Designing a minibinder against a Roadblock/LAMTOR2 protein

Our target is a Roadblock/LAMTOR2 domain-containing protein from a Nitrosopumilales archaeon.

Here is its sequence: MNMDPRVRFVGVLAKDAKLIEGGMRKEVSPLLPADKDDLFYLRIISHLKELKDLASTLGDLGYGFIKMAKISFVYLSLKDSRTLLVSMEPDVDPSFIIPTIRNYMVE

And here is the minibinder we start from: SLSKLEVLKSALLAYAIYYLLNLKLYAQSTGLTKEIKKLLKKLDKEFKKKYKKAKKAKSEEELKKIAEELMEIVFKYYKKIKKEAKKQ

The predicted pose of the binder on its target:
Amino acid sequence: MNMDPRVRFVGVLAKDAKLIEGGMRKEVSPLLPADKDDLFYLRIISHLKELKDLASTLGDLGYGFIKMAKISFVYLSLKDSRTLLVSMEPDVDPSFIIPTIRNYMVE
Amino acid sequence: SLSKLEVLKSALLAYAIYYLLNLKLYAQSTGLTKEIKKLLKKLDKEFKKKYKKAKKAKSEEELKKIAEELMEIVFKYYKKIKKEAKKQ
Repeated sequence: MNMDPRVRFVGVLAKDAKLIEGGMRKEVSPLLPADKDDLFYLRIISHLKELKDLASTLGDLGYGFIKMAKISFVYLSLKDSRTLLVSMEPDVDPSFIIPTIRNYMVE
Repeated sequence: SLSKLEVLKSALLAYAIYYLLNLKLYAQSTGLTKEIKKLLKKLDKEFKKKYKKAKKAKSEEELKKIAEELMEIVFKYYKKIKKEAKKQ
């Protein structure tokens, strides 16, 4: 399938930030060393926990989006303290893909 | 920790969503004509129906079969969208 993927990775993180295998482009090299990937995942999960403390006041968390020069991320909470992480090229418009992500992954 | 079935389910559904997202981004790049939007609506209907079945799968064999069907749906609509885009 020759779609030239602009979404680089879709994966599920356990509550301890370990990756529960996911789909990624076969030829994509990690942008971060392996030990820095773990630290980044932990920081995302900690951020989500802080936002959950505000849910009684602000409502349930929808999603997070981080745009960087070389990569963008979407992240959100799943059931059972899991976290969905999606990485993509920085020019991908998150508002175009978020409805699909929410429709399938957030149940 | 998650059961073996739930781990496999998460992995296979993430793969299916990876391809679905990339197909939708490809469709966006075509200009999202009325005909392409109709194809995306049909894609969503078929894919969602099978995706819900995959979430309910009770065995690894059933789950793998449904995941293959999800990928076949994505490939089918990729071909249709590509063909429609070439008309424009």

Every structure and outcome that follows is a computed prediction, not a laboratory measurement.

Round one gives the binder tyrosine in place of Leu20, methionine in place of Leu25 and isoleucine in place of Tyr78. Leu20 rests on the target's Thr100 and Tyr104, Leu25 on its Val92, Phe96 and Ile97, and Tyr78 on its N-terminus. Computed binding goes down sharply, and we keep the starting design. No reliable bound structure emerges, so the cause stays open.

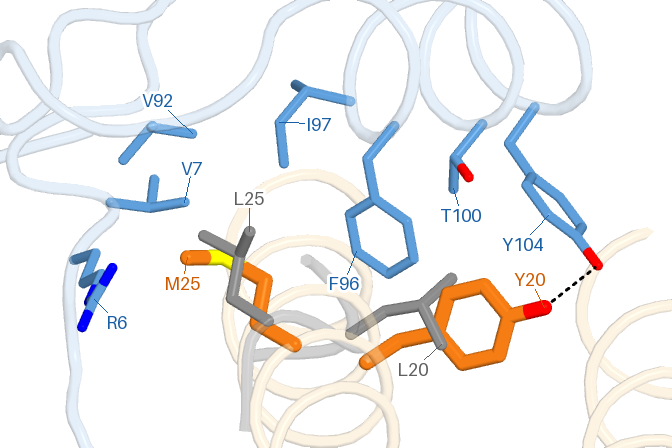
Methionine for Leu25 and tyrosine for Leu20 near target Phe96 and Tyr104, with old side chains gray, new ones orange and target residues blue. Dashes in these pictures mark polar contacts in a single prediction; the discussion ignores those that don't recur across predictions.

Round two tries glycine in place of Tyr18, methionine in place of both Lys24 and Lys48, and isoleucine in place of Leu32. Tyr18 spans target Val7, Arg8, Val10, Met24 and Arg25; the lysines hydrogen-bond to target Thr100 and Asn103, and Leu32 grazes target Phe96. The set is predicted to weaken binding greatly. Glycine hardly reaches target Val10, and the methionines pack without hydrogen bonds. Losing the broad ring probably contributes.

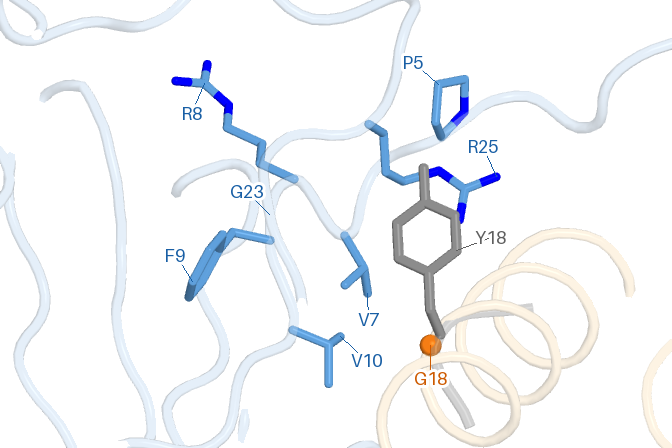
Glycine for Tyr18, with target Val7, Arg8, Val10 and Arg25.

Round three puts tryptophan in place of Tyr51, a second-helix residue that leans on target Tyr104 and hydrogen-bonds to its backbone. Computed binding goes up, making this the best design so far. Tryptophan keeps both interactions and also reaches target Met105, so its larger ring likely buries more nonpolar surface.

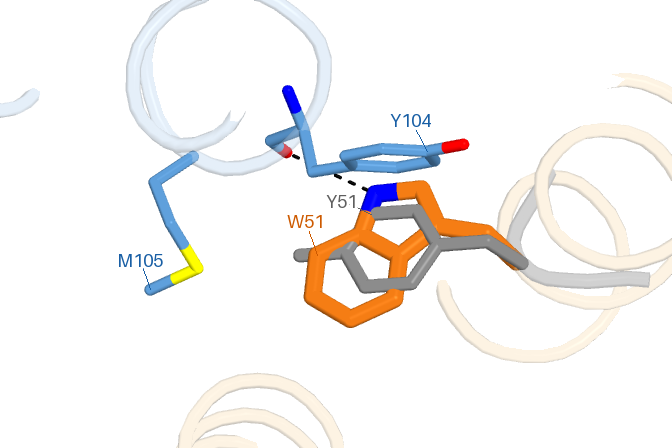
Tryptophan for Tyr51, beside target Tyr104 and Met105.

Round four brings tryptophan in place of Tyr19, phenylalanine in place of Leu20 and Leu23, and histidine in place of Leu25. These first-helix residues cover target Met1, Met3, Arg25 and the surface around Phe96 and Tyr104. Predicted binding falls steeply. The variant has no dependable placement; perhaps the added rings crowd the interface.

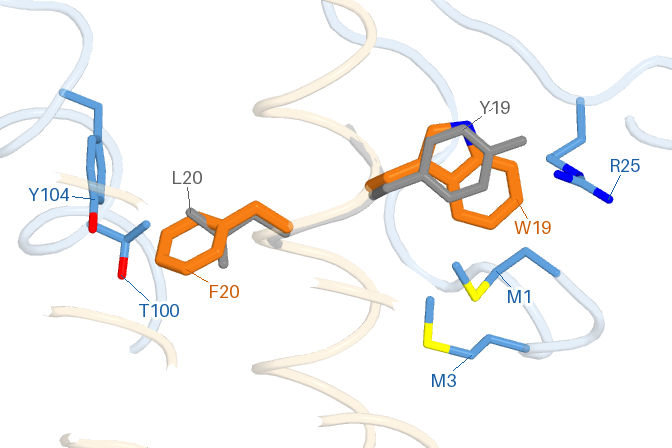
Tryptophan for Tyr19 and phenylalanine for Leu20, overlaid on the earlier pose near target Met1 and Tyr104.

In round five we have tryptophan in place of Ala11, isoleucine in place of Lys24 and Met71, and histidine in place of Lys55. Ala11 touches target Glu21, Lys24 meets target Phe96 and Thr100, Lys55 pairs with target Glu107, and Met71 has no lasting partner. Computed binding goes down. Tryptophan finds target Gly22 and Gly23, but the Glu107 salt bridge and Thr100 hydrogen bond disappear, which may outweigh that gain.

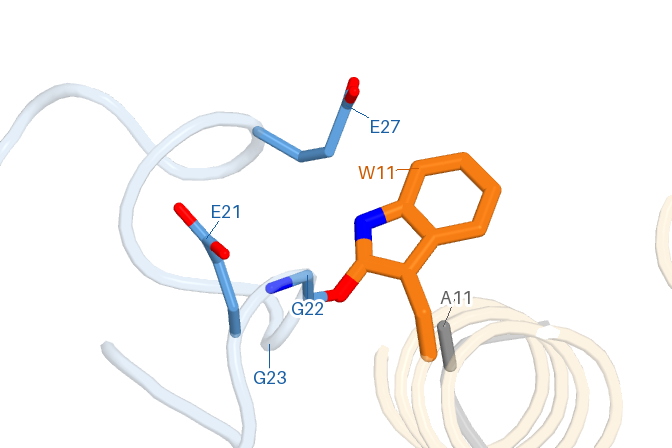
Tryptophan for Ala11, with target Glu21, Gly22 and Gly23.

Round six introduces arginine in place of Ala11 and phenylalanine in place of Tyr18, Leu21 and Leu32. Leu21 sits among target Val7, Ile97, Thr100 and Ile101, while the others lie by target Glu21, Val10 and Phe96, respectively. Binding is predicted to be much weaker. The binder's Phe18 lets go of target Gly23 and Arg25, and its Phe21 adds target Val86. The missing hydroxyl or the extra bulk could be responsible.

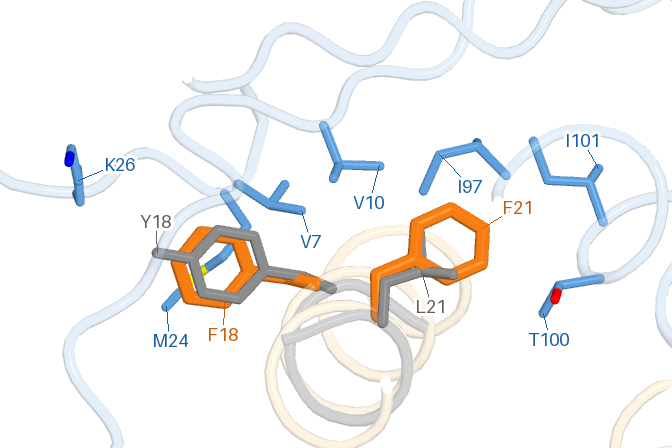
Phenylalanines for Tyr18 and Leu21, among target Val7, Val10, Ile97 and Ile101.

Round seven uses isoleucine in place of Lys24, valine in place of Leu25 and methionine in place of Lys48, all along the target helix carrying Phe96 and Tyr104. These mutations are predicted to weaken binding. The lysines' hydrogen bonds vanish, and valine touches target Arg6 and Val92 but misses Phe96 and Ile97, suggesting it is too short.

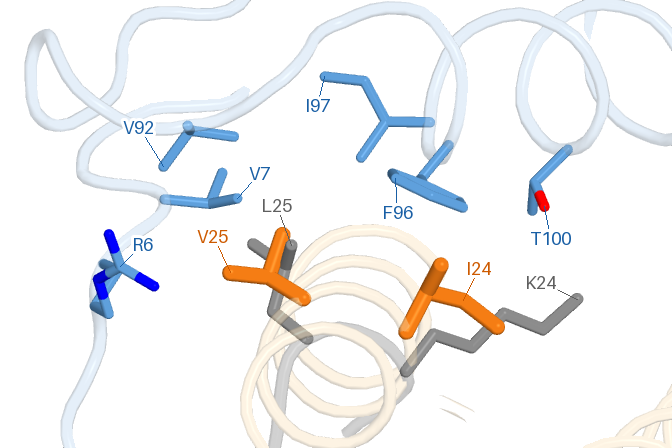
Valine for Leu25 and isoleucine for Lys24, near target Val92, Phe96 and Thr100.

Round eight is alanine in place of Ile17, which lies against target Tyr104 and Met105. Computed binding drops a long way. Alanine retains only Met105, and the binder's Lys48 loses its hydrogen bonds to target Asn103. Bulk here apparently helps seat the binder on that helix.

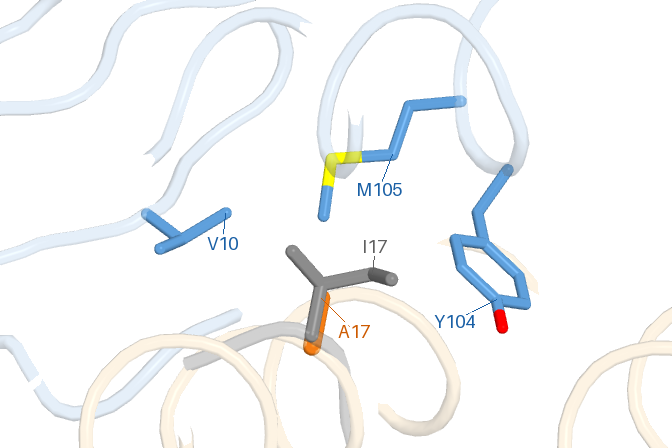
Alanine for Ile17, with target Val10, Tyr104 and Met105.

Round nine puts leucine in place of Phe75, which touches target Met1 from the third helix. Predicted binding is essentially unchanged, and phenylalanine stays. Leucine makes the same contact, so an aromatic ring seems unnecessary.

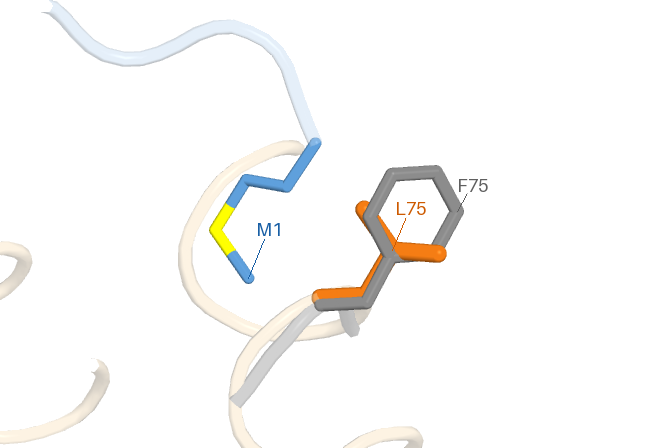
Leucine for Phe75, beside target Met1.

Round ten combines tyrosine in place of Leu12, phenylalanine in place of Leu23 and tyrosine in place of Phe47. Leu12 has no stable contact, while the others touch target Met3 and Tyr104. The combination is predicted to strengthen binding, and all three join Trp51 in the best design so far. The binder's Phe23 and Tyr47 keep those partners, and Tyr12 now lies on target Gly23 and Met24. That wider footprint may help, though no mutation is tested alone.

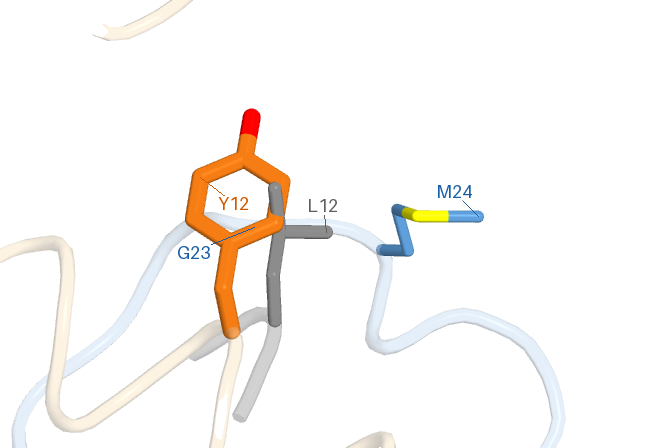
Tyrosine for Leu12, with target Gly23 and Met24.

Round eleven has phenylalanine in place of Ile17, lysine in place of Tyr19, glutamine in place of Asn22 and alanine in place of Gln28. Ile17 touches target Tyr104 and Met105, Tyr19 target Met1 and Glu27, and Gln28 target Phe96; Asn22 hydrogen-bonds to the target backbone at Arg6 and Val7. Computed binding goes up, and we carry all four forward.

On the target, Phe17 now also covers Thr100 and Ile101, Lys19 bonds to the Met1 backbone, and Ala28 still meets Phe96. The longer Gln22 hydrogen-bonds to target Asn2 and the backbone of Asp4 and Val7. Fuller packing and a better hold on this loop are plausible reasons, but the credit belongs to the group.

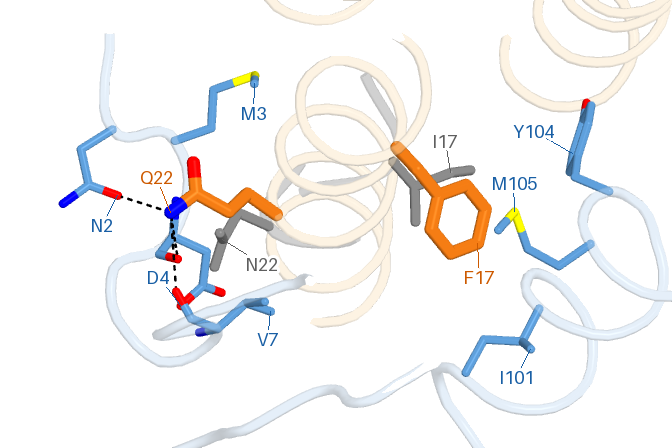
Glutamine for Asn22 and phenylalanine for Ile17, with target Asn2, Asp4, Val7, Ile101 and Tyr104.

Round twelve places aspartate in place of Glu6, which has no persistent target contact. Computed binding goes down. The new residue's backbone bonds to target Arg82, while the binder's Leu2 leaves target Asp80. These small shifts offer no clear explanation.

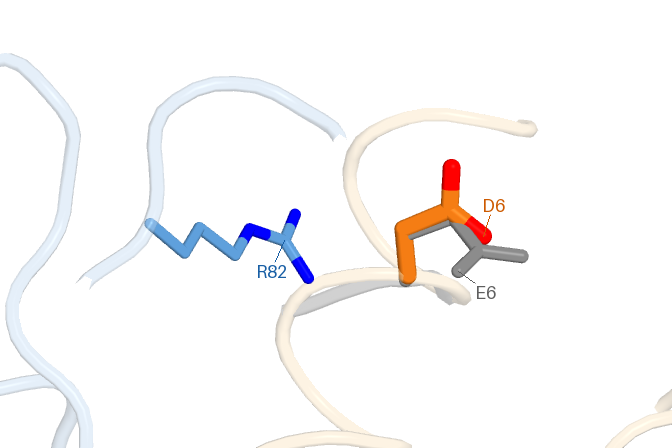
Aspartate for Glu6, near target Arg82.

Round thirteen tests isoleucine in place of Lys24 alone; by now that lysine only brushes target Thr100. The mutation is predicted to weaken binding substantially. Isoleucine makes little contact, and the binder's Gln22 loses its bond to the target's Val7 backbone, so the effect may be indirect.

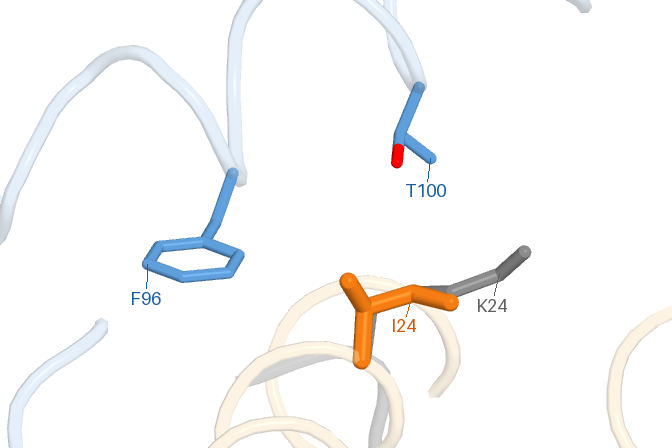
Isoleucine for Lys24, with target Phe96 and Thr100.

Round fourteen tries serine in place of Lys9, a first-helix residue with no regular partner on the target. Computed binding plunges. Serine finds no partner either, so direct contacts cannot explain this. It may make the helix less stable.

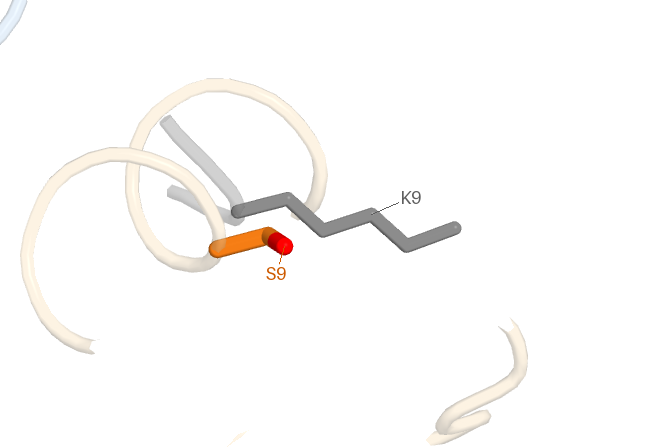
Serine for Lys9, with no target residue close enough to draw.

Round fifteen brings aspartate in place of Tyr26, whose backbone hydrogen-bonds to target Asp4. Predicted binding is far weaker, with no trustworthy complex to inspect. Repulsion between the two aspartates is one possibility.

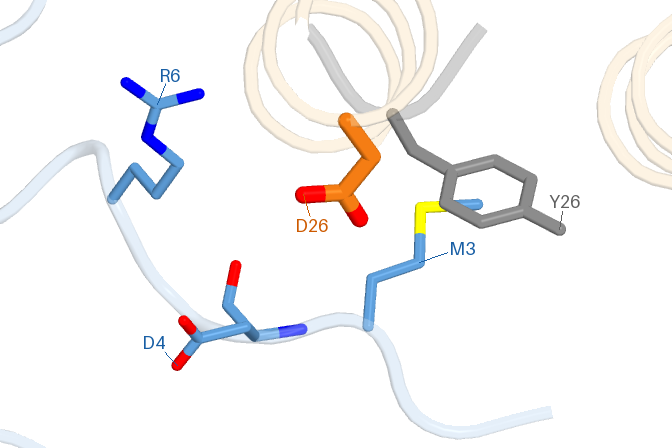
Aspartate for Tyr26, near target Met3, Asp4 and Arg6.

Round sixteen has alanine in place of Leu5, valine in place of Leu25 and phenylalanine in place of Tyr47. Leu5 lacks a steady contact, Leu25 nestles among target Asp4, Val7, Val92, Phe96 and Ile97, and Tyr47 meets target Tyr104. Computed binding goes down heavily, and the binder's position becomes uncertain. Valine may again underfill its pocket, though it is never tried alone.

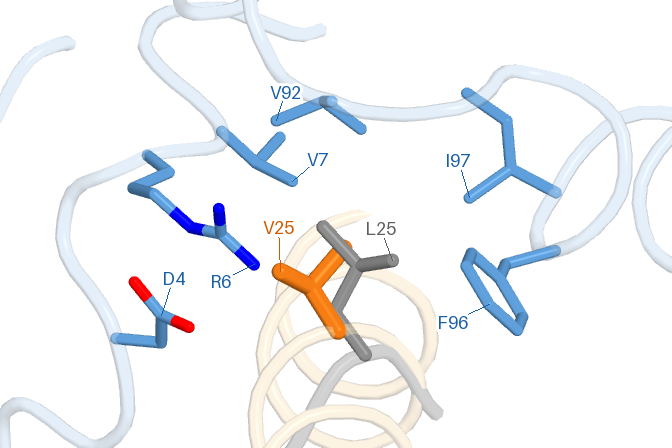
Valine for Leu25, among target Val7, Val92, Phe96 and Ile97.

Round seventeen puts valine in place of Ser10, leucine in place of Phe17, arginine in place of Gln22 and glycine in place of Leu25. Ser10 hydrogen-bonds to target Arg82, and the others engage the target's N-terminal loop and C-terminal helix. This is predicted to weaken binding severely. No convincing arrangement results, plausibly because hydrogen bonding and nonpolar packing are disturbed together.

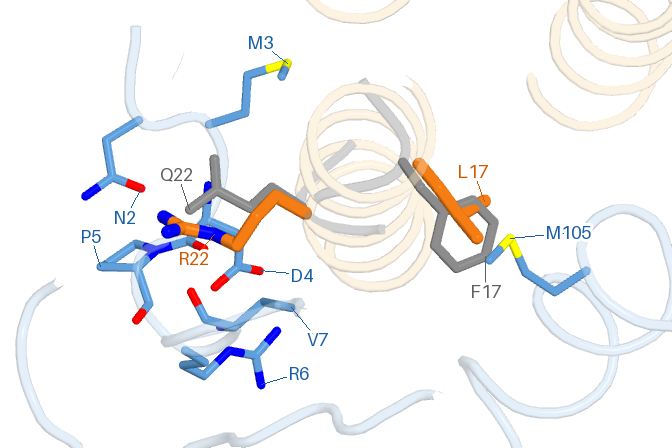
Arginine for Gln22 and leucine for Phe17, overlaid on the earlier pose near target Asn2, Asp4, Val7 and Met105.

The best design overall comes from round eleven and holds the mutations of rounds three, ten and eleven. Its predicted binding is far stronger than the starting design's, and its interface is modelled with confidence.

Here is its sequence: SLSKLEVLKSAYLAYAFYKLLQFKLYAASTGLTKEIKKLLKKLDKEYKKKWKKAKKAKSEEELKKIAEELMEIVFKYYKKIKKEAKKQ

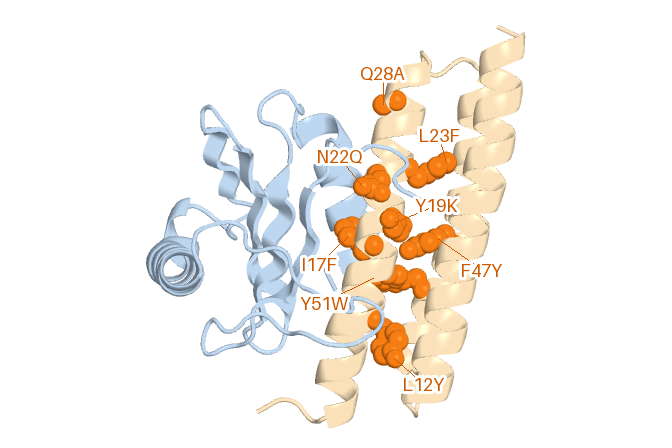
The final complex, with the target pale blue, the binder pale orange and side chains that differ from the start as orange spheres.

So what does this target want? The predictions favor a first helix with substantial nonpolar side chains at binder positions 17, 20, 21 and 25, here phenylalanine and three leucines, covering target Val7 and the helix from Phe96 to Met105. From the second helix, they favor tryptophan at 51 against target Tyr104 and Met105, the only gain traced to a single mutation, with Lys48 nearby bonding to target Asn103.

The favored design also has tyrosines at binder positions 12 and 18, over target Gly23 and Val10, and glutamine at 22 to hydrogen-bond with the target's N-terminal loop, although that evidence comes from grouped mutations. Binder position 75 accepts either leucine or phenylalanine.

Within the binder, the predictions argue against alanine at 17, isoleucine at 24 and aspartate at 26, and less directly against shrinking Tyr18 or Leu25. They also disfavor aspartate at 6 and serine at 9, so a residue with no steady target contact is not necessarily free to change.